Target, a bacterial Holliday junction resolvase: MNPQKNKGDKAEREVAALLSELTGKTVRRKLGAGRTDDTGDIEGIPNFAIQVADWKDKSAACLQKPIEAEDQRENLGVDHAATFVRFRGGRYRVVLTPEQFIRLVNG

Starting nanobody (VHH), numbered sequentially along the chain: QVQLQESGGGLVQAGGSLRLSCVASGRFSSSNAIVWFRQAPGKERKFVAAISSRHAALAESVKGRFTISRDNAKNTVHLQMNSLKPEDTAVYYCHSSDSNGSESYWGKGTQVTVSS

Predicted complex (target, then binder):
């Protein structure tokens, strides 16, 4: 069993639960069935590709993951991408590039 | 396991150019972004540029002078640095993650020195 895979799986479950509570709707971990491309980690938020990261280096995660999320957004065919980064204590911050943020403002 | 190897650093006069390369090997895929950071002595590591399979971003301080490109078939990223300035002097590192996205990895760095 890969401990880092278990850590990532836990973070994805935490974000899915958080978003389900905040939206009042079912938000789940993406199963990936039937796809060969990366479309993110979370399903159930309309028009979003959502990625979750629980790396030791939080700064690197915040800078790298949003760029990957643009590929996921395109693969999924949606307008927006967002990255949830896990900080100490299970606290999440939603990280967007300025460009990703402006797409939300204008869309 | 992912290994990242930077190359192309060196000593160059202000106004000159260098081309850095980052080669990824191991459990790496084209869906993983590669990010360039730089670190001057006694300073924090700073973002320079990032590239995924289809998207790129550059720090404002290098826009118009640096370009980033990727050869997915060779798992190689290039950072073309033009109009170099003394403030670009740093060790340049590439960073990425394994294909699962569960761990992150740093290269050992390549020194860039820009003399005036």
């Amino acid at each position: 069993m890969n401990p880092q895979k278990n850590k990532g799986d836990k973070a994805e479950r935490e974000v899915a639960a958080l978003l389900s509570e905040l939206t009042g709707k079912t938000v789940r971990r993406k199963l990936g069935a039937g796809r060969t491309d990366d479309t993110g980690d979370i399903e159930g938020i309309p028009n979003f590709a959502i990625q979750v990261a629980d790396w030791k280096d939080k700064s690197a995660a915040c800078l790298q993951k949003p760029i990957e999320a643009e590929d996921q957004r395109e693969n999924l065919g949606v307008d927006h991408a967002a990255t949830f980064v896990r900080f100490r204590g299970g606290r999440y911050r939603v990280v967007l590039t300025p460009e990703q943020f402006i797409r939300l403002v204008n869309g | 396991q992912v290994q990242l190897q930077e190359s192309g650093g060196g000593l160059v006069q202000a106004g000159g150019s260098l081309r850095l390369s980052c080669v990824a090997s191991g459990r790496f895929s084209s869906s993983n972004a590669i990010v360039w950071f730089r670190q001057a002595p006694g300073k924090e590591r700073k973002f320079v540029a990032a590239i995924s399979s289809r998207h790129a971003a550059l720090a404002e301080s290098v826009k118009g002078r640096f370009t980033i490109s990727r050869d997915n078939a060779k798992n190689t990223v290039h950072l073309q640095m033009n109009s170099l300035k003394p403030e670009d002097t740093a060790v340049y590192y590439c960073h990425s993650s394994d294909s699962n996205g569960s761990e992150s990895y740093w290269g050992k760095g390549t020194q860039v020195t820009v003399s005036s």

None of these binders was made or assayed; all structures and binding effects are computed predictions.

## Step 1: N32T/S104R

N32T/S104R was predicted to be unfavorable for binding. In CDR1, Thr32 only grazed the target's Glu68, as Asn32 had, and in CDR3, Arg104 lay against the target's Trp55, as Ser104 had. The losses came elsewhere: the backbone hydrogen bonds from binder Ala33 to target Gln64 and from binder Gly101 to Trp55. The loops may have shifted, though neither replacement could be singled out.

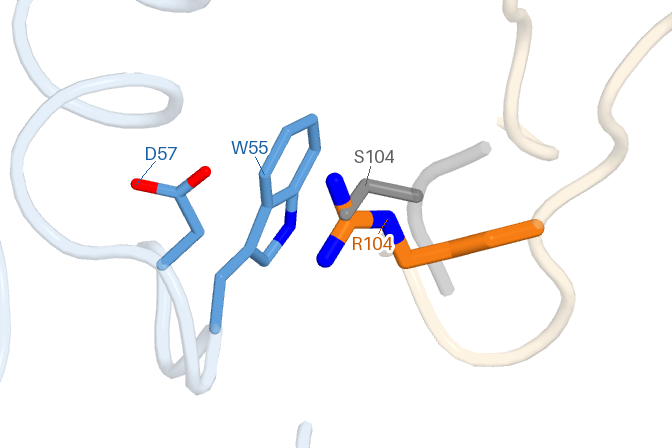
S104R beside target Trp55 and Asp57, with the old side chain in gray, the new one in orange and the target's residues in blue. Throughout, dashed lines are the polar contacts of just the one model drawn; only those that persist from model to model count as bonds in the text.

## Step 2: S52Y

With S52Y, the binder's predicted affinity fell sharply. Ser52, in CDR2, had rested on Ile67 of a target helix and hydrogen-bonded to Asp71, one turn along. With tyrosine, no reliable complex emerged. Its ring probably could not fit where serine's short side chain had placed a hydroxyl beside the carboxylate.

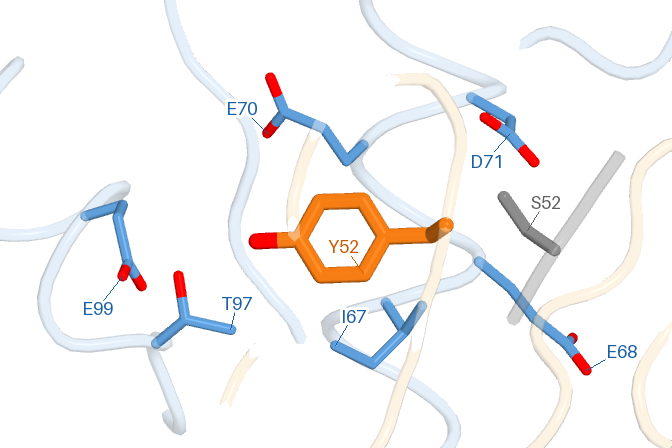
S52Y among target residues including Ile67, Glu68, Glu70 and Asp71.

## Step 3: S97L

The S97L variant, modelled with the target, was seemingly a far weaker binder. Ser97 of CDR3 had sat against Trp55 in a target loop. Leucine often pairs well with tryptophan, but here the binder's placement became uncertain, perhaps because there was too little room for a branched side chain.

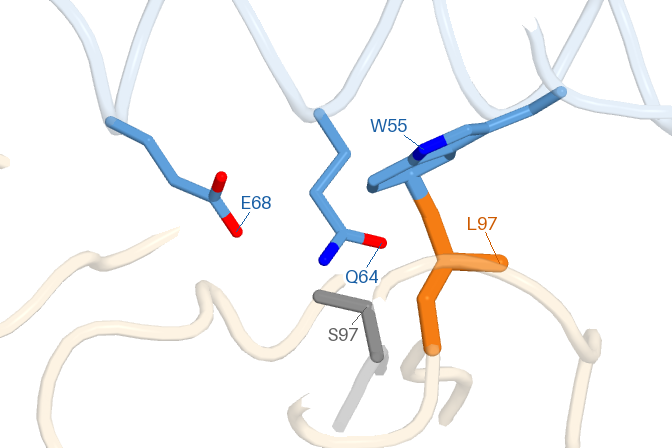
S97L with target Trp55, Gln64 and Glu68.

## Step 4: I51V

I51V was computed to be roughly neutral for binding. Ile51, in CDR2, had only brushed the target's Ile67, and valine did the same. The missing carbon apparently mattered little at such a marginal contact, and the parent sequence was kept.

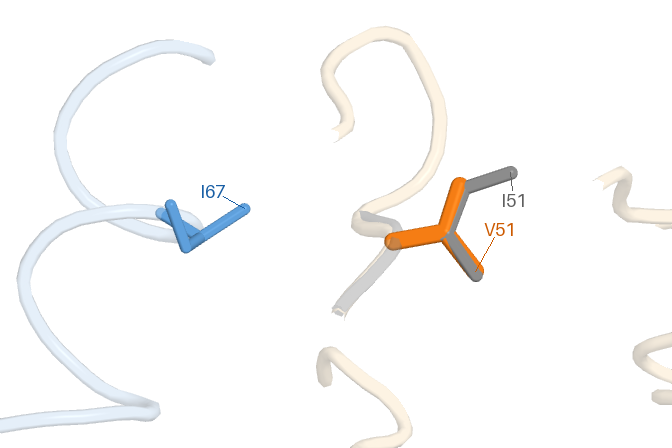
I51V next to target Ile67.

## Step 5: S52G

The binder was modified by S52G, and its expected affinity dropped steeply. No dependable binding mode was found. Glycine cannot crowd anything, so excess bulk was not the whole story at this position. It removed the side chain that had touched the target's Ile67 and bonded to Asp71, and it may also have loosened CDR2.

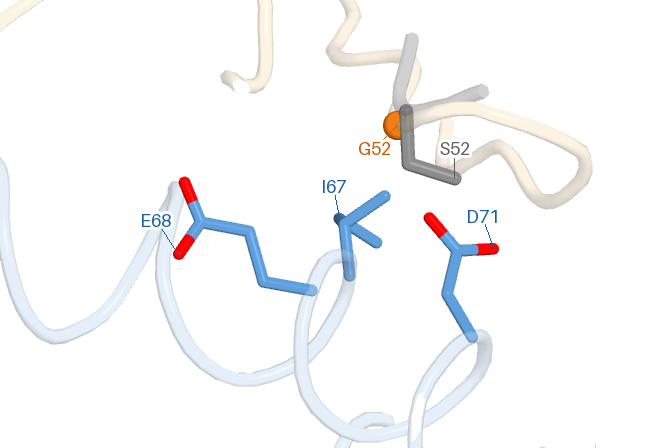
S52G facing target Ile67, Glu68 and Asp71.

## Step 6: V35I/S52M

In the model, the V35I/S52M variant looked like a much weaker binder, with no well-defined position on the target. Val35 of CDR1 had leaned on the target's Gln64, and isoleucine added bulk there. Methionine could not reproduce Ser52's hydrogen bond to Asp71. The earlier steps made position 52 the likelier cause, but V35I was not examined alone.

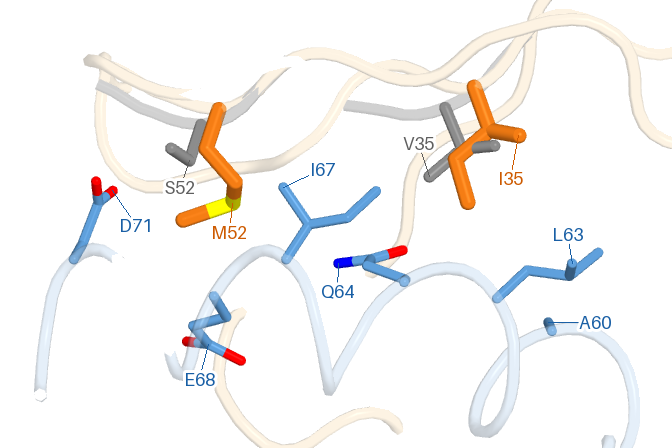
V35I/S52M with target Ala60, Leu63, Gln64, Ile67, Glu68 and Asp71.

## Step 7: S52H

S52H was predicted to be strongly unfavorable. Histidine can donate a hydrogen bond, yet the complex could not be modelled with confidence. Its ring carries the donor farther from the backbone than serine does, which presumably suited neither the space beside the target's Ile67 nor the approach to Asp71.

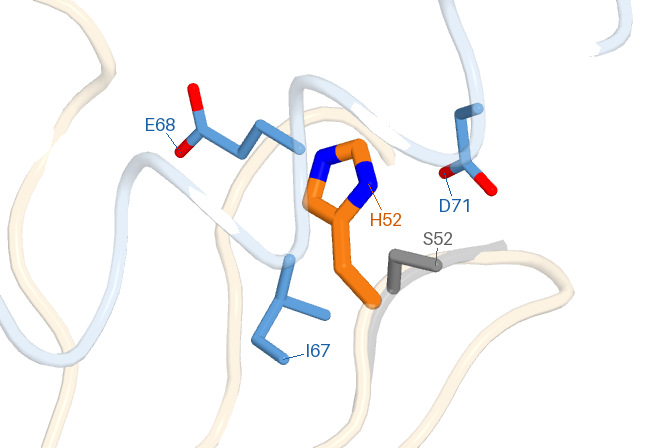
S52H near target Ile67, Glu68 and Asp71.

## Step 8: S96H

When S96H was introduced, the computed affinity fell. This CDR3 position had minimal contact with the target's Gln64 before and after. However, neighboring His95 lost its packing on the target's Trp55 and its hydrogen bond to Gln64, and binder Ala33 lost its backbone bond to Gln64. The larger residue may have disturbed its surroundings while adding nothing itself.

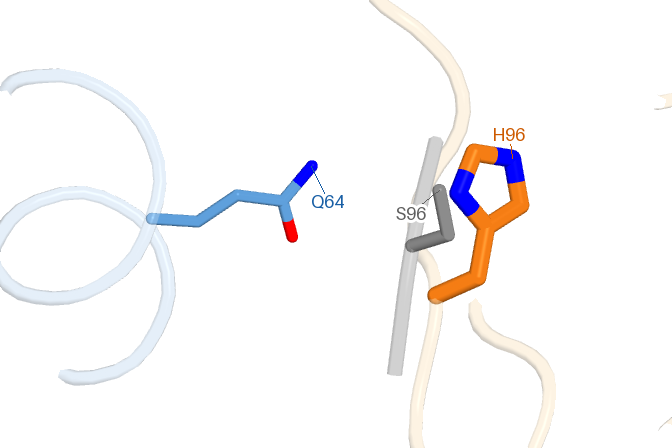
S96H alongside target Gln64.

## Step 9: S102E

The modelled S102E variant seemed to bind about as well as the parent sequence. Glu102, in CDR3, kept serine's contact with the target's Gln4 and added a salt bridge to Lys7. Binder Lys63 also paired with target Glu99, while binder Ser52 and Ala57 gained packing on Glu68 and Ile67, respectively.

In exchange, binder Ala33 and His95 lost their hydrogen bonds to Gln64, and His95 left Trp55. Gains and losses appeared to cancel, and the replacement was not retained.

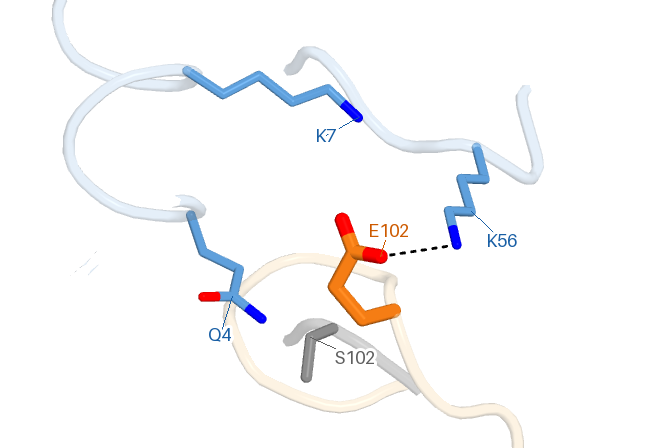
S102E with target Gln4, Lys7 and Lys56, the old binder laid onto the new pose.

## Step 10: S102P

S102P was expected to be unfavorable for binding. Proline kept the contact with the target's Gln4, reached Lys7 and made a backbone hydrogen bond to Trp55, while framework Phe37 newly touched the target's Ala60. Binder Gly101, though, gave up its own backbone bond to Trp55. Proline's rigid ring may have strained CDR3, since the contacts alone did not explain the decline.

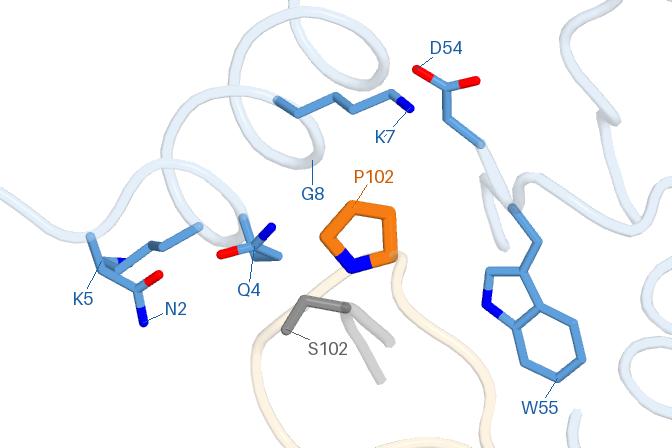
S102P among target residues including Gln4, Lys5, Lys7 and Trp55.

## Step 11: S52N

After S52N, predicted affinity fell a long way, and the binder had no convincing docked position. Asparagine is fairly small and polar, but it evidently could not stand in for serine against the target's Ile67 and Asp71. Together with tyrosine, glycine and histidine, it suggested that the site needed both serine's size and its precisely placed hydroxyl.

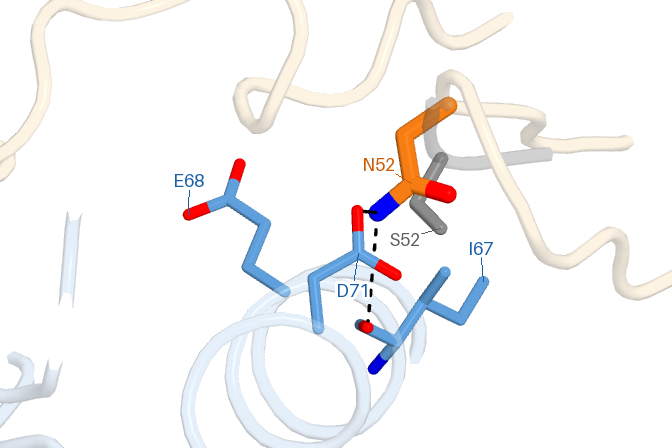
S52N opposite target Ile67, Glu68 and Asp71.

## Step 12: A33F

The A33F variant appeared in modelling to be a far weaker binder. Ala33, in CDR1, had packed on the target's Gln64 and Glu68 and hydrogen-bonded to both through its backbone. So close an approach probably left no space for a phenyl ring, and no trustworthy complex was obtained.

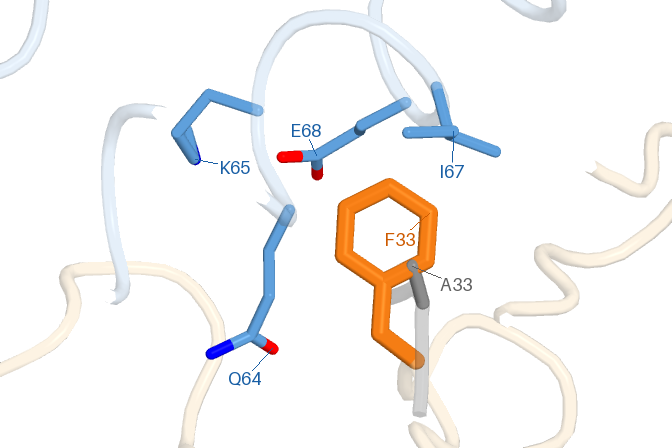
A33F with target Gln64, Lys65, Ile67 and Glu68.

## Step 13: H55Y/S102G

H55Y/S102G was computed to be highly unfavorable, leaving the binding mode unresolved. His55 of CDR2 had lain against the target's Glu70 and Glu74 and hydrogen-bonded to Asp71 and Glu74. Ser102 had only packed on the target's Gln4. More was at stake at position 55, but this pair could not separate the effects.

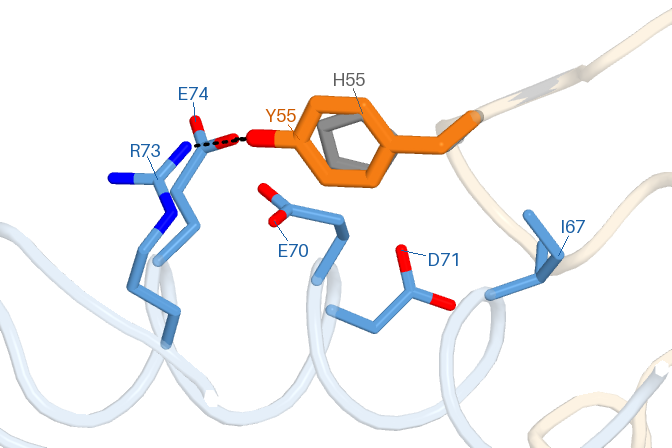
H55Y near target Ile67, Glu70, Asp71, Arg73 and Glu74.

## Step 14: H55Y

With H55Y alone, the expected affinity again plunged and the model could not settle the binder on the target. This replacement was therefore sufficient for the loss. Histidine's compact ring, whose nitrogens can donate hydrogen bonds and carry positive charge, likely matched the target's acidic Glu70, Asp71 and Glu74 in a way tyrosine could not.

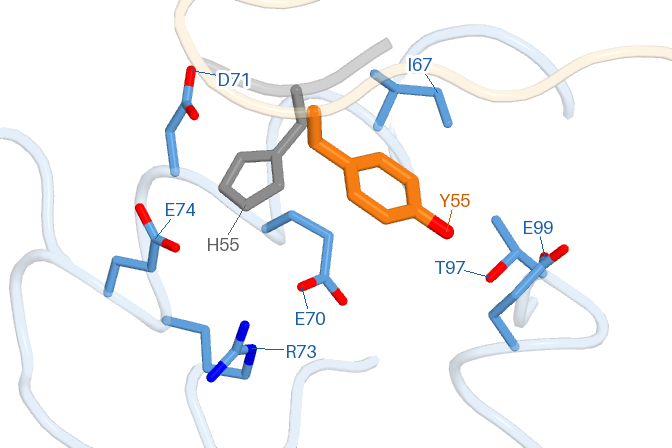
H55Y among target residues including Glu70, Asp71, Arg73 and Glu74.

## Step 15: N32D

Modelled against the target, the N32D variant was seemingly a weaker binder, and its placement was uncertain. Asn32 of CDR1 had scarcely touched the target's Glu68. Aspartate has nearly the same shape but a negative charge, so repulsion from that glutamate was a plausible cause.

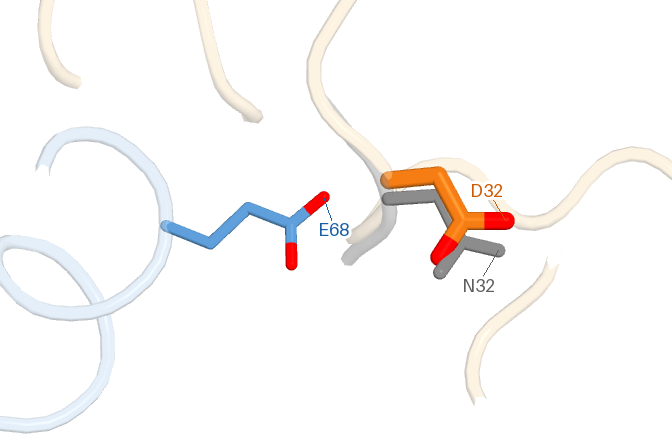
N32D beside target Glu68.

## Step 16: S53L

S53L was predicted to be favorable for binding. Ser53, in CDR2, had hydrogen-bonded to the target's Asp71 through both backbone and side chain. Leucine kept only the backbone bond and gained no new contact, so the contacts did not account for the improvement. Unlike its neighbor at 52, this hydroxyl was apparently dispensable. The variant became the parent sequence.

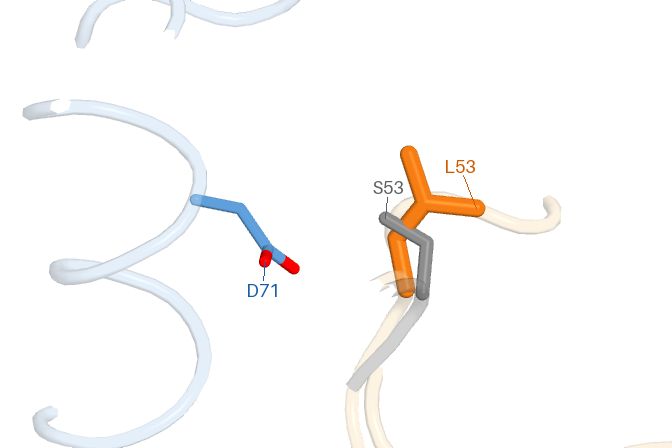
S53L next to target Asp71.

## Step 17: H55L/E103D

The binder next received H55L/E103D, and its computed affinity fell heavily, with no credible complex. In the parent sequence, His55 packed on the target's Glu70, Asp71 and Glu74 and hydrogen-bonded to Glu74, while Glu103 of CDR3 touched the target's Gln4. Leucine offered those acids no polar partner, which fit the tyrosine result, although the shorter Asp103 may also have contributed.

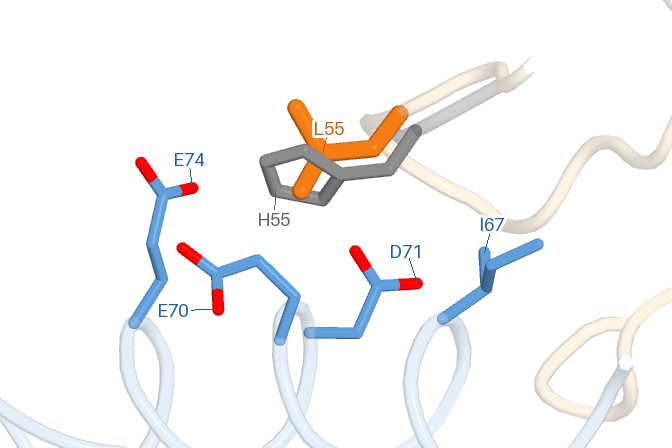
H55L with target Ile67, Glu70, Asp71 and Glu74.

## Step 18: A56N/H95Y

The modelled A56N/H95Y variant was seemingly a stronger binder. In CDR2, Ala56 had made no lasting contact, and Asn56 just reached the target's Ile67. In CDR3, Tyr95 kept histidine's packing on the target's Ala60, but not its contact with Trp55 or its hydrogen bond to Gln64.

Elsewhere, the backbone of binder Ser97 bonded to Gln64, binder Ala57 settled on Ile67, and framework Lys63 formed a salt bridge with the target's Glu99. Binder Ala33 lost its hold on Gln64, and Gly101 its backbone bond to Trp55. The gain may have come from this reseating, and it could not be credited to either replacement alone. Both entered the parent sequence.

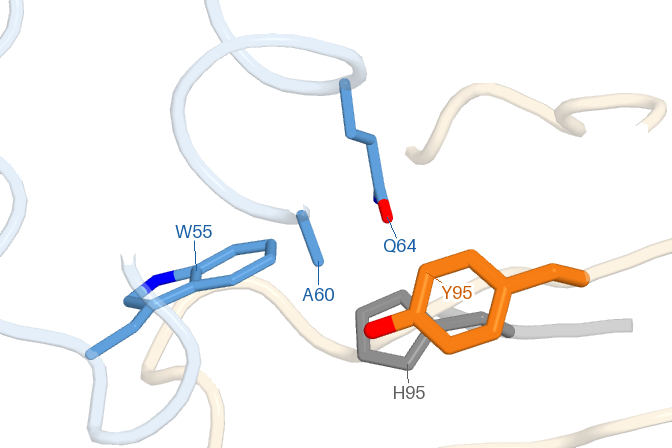
H95Y with target Trp55, Ala60 and Gln64.

## Step 19: A57S

A57S was computed to be favorable for binding. Ala57 of CDR2 had packed on the target's Ile67, whereas serine only skimmed it, and binder His55 now contacted Ile67 instead. A small adjustment of the loop may have seated the histidine better, since the new hydroxyl made no bond to the target. The replacement was kept.

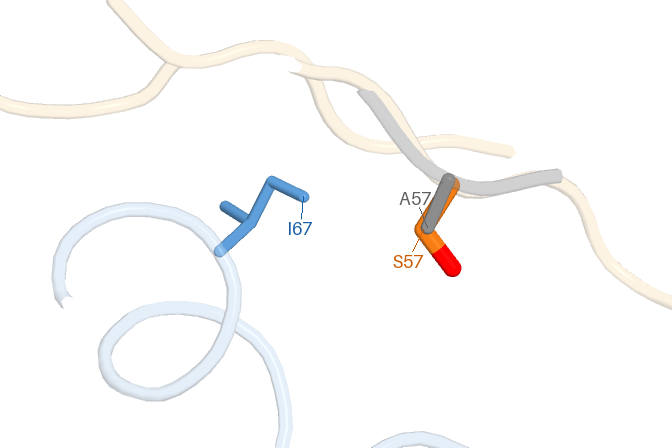
A57S beside target Ile67.

## The resulting design

The best design carried S53L/A56N/A57S/H95Y, had a confidently modelled interface and was predicted to bind far better than the starting nanobody.

Final sequence: QVQLQESGGGLVQAGGSLRLSCVASGRFSSSNAIVWFRQAPGKERKFVAAISLRHNSLAESVKGRFTISRDNAKNTVHLQMNSLKPEDTAVYYCYSSDSNGSESYWGKGTQVTVSS

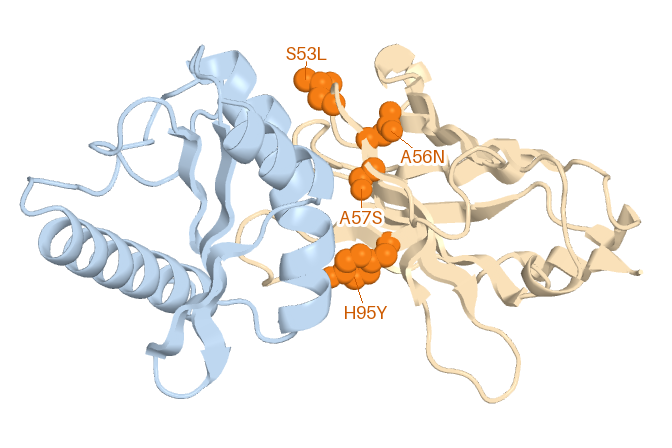
The whole final complex, with the target in pale blue, the binder in pale orange and side chains that differ from the start as orange spheres.

## What the predictions favor

The predictions favor a binder that fits closely along the target's helical surface from Ala60 to Asn75. CDR2 meets its acidic end, with serine at 52 for Ile67 and Asp71, histidine at 55 against Glu70, Asp71 and Glu74, and Arg54, which was never varied, pairing with Glu74. Position 53 binds through its backbone and favors leucine over serine, while 57 favors serine over alanine.

Farther along, the models favor small residues at binder positions 33 and 97, facing the target's Glu68 and Trp55. Binder Phe37 and Phe47 cover the hydrophobic Leu63, Val35 meets Gln64, and Tyr95, favored together with Asn56, rests on Ala60. The rest of CDR3 supplies backbone hydrogen bonds through Ser99 and Asn100 and packs on the target's Gln4 and Lys5. Binder Lys63 pairs with the target's Glu99, though binder Glu60 leaves an untested like charge nearby.

The predictions argue against replacing Ser52 or His55, adding bulk at 33, 96 or 97, putting proline at 102, or placing an acid at 32 near the target's Glu68. On this surface, they favor preserving the close fit of the loops over simply adding contacts.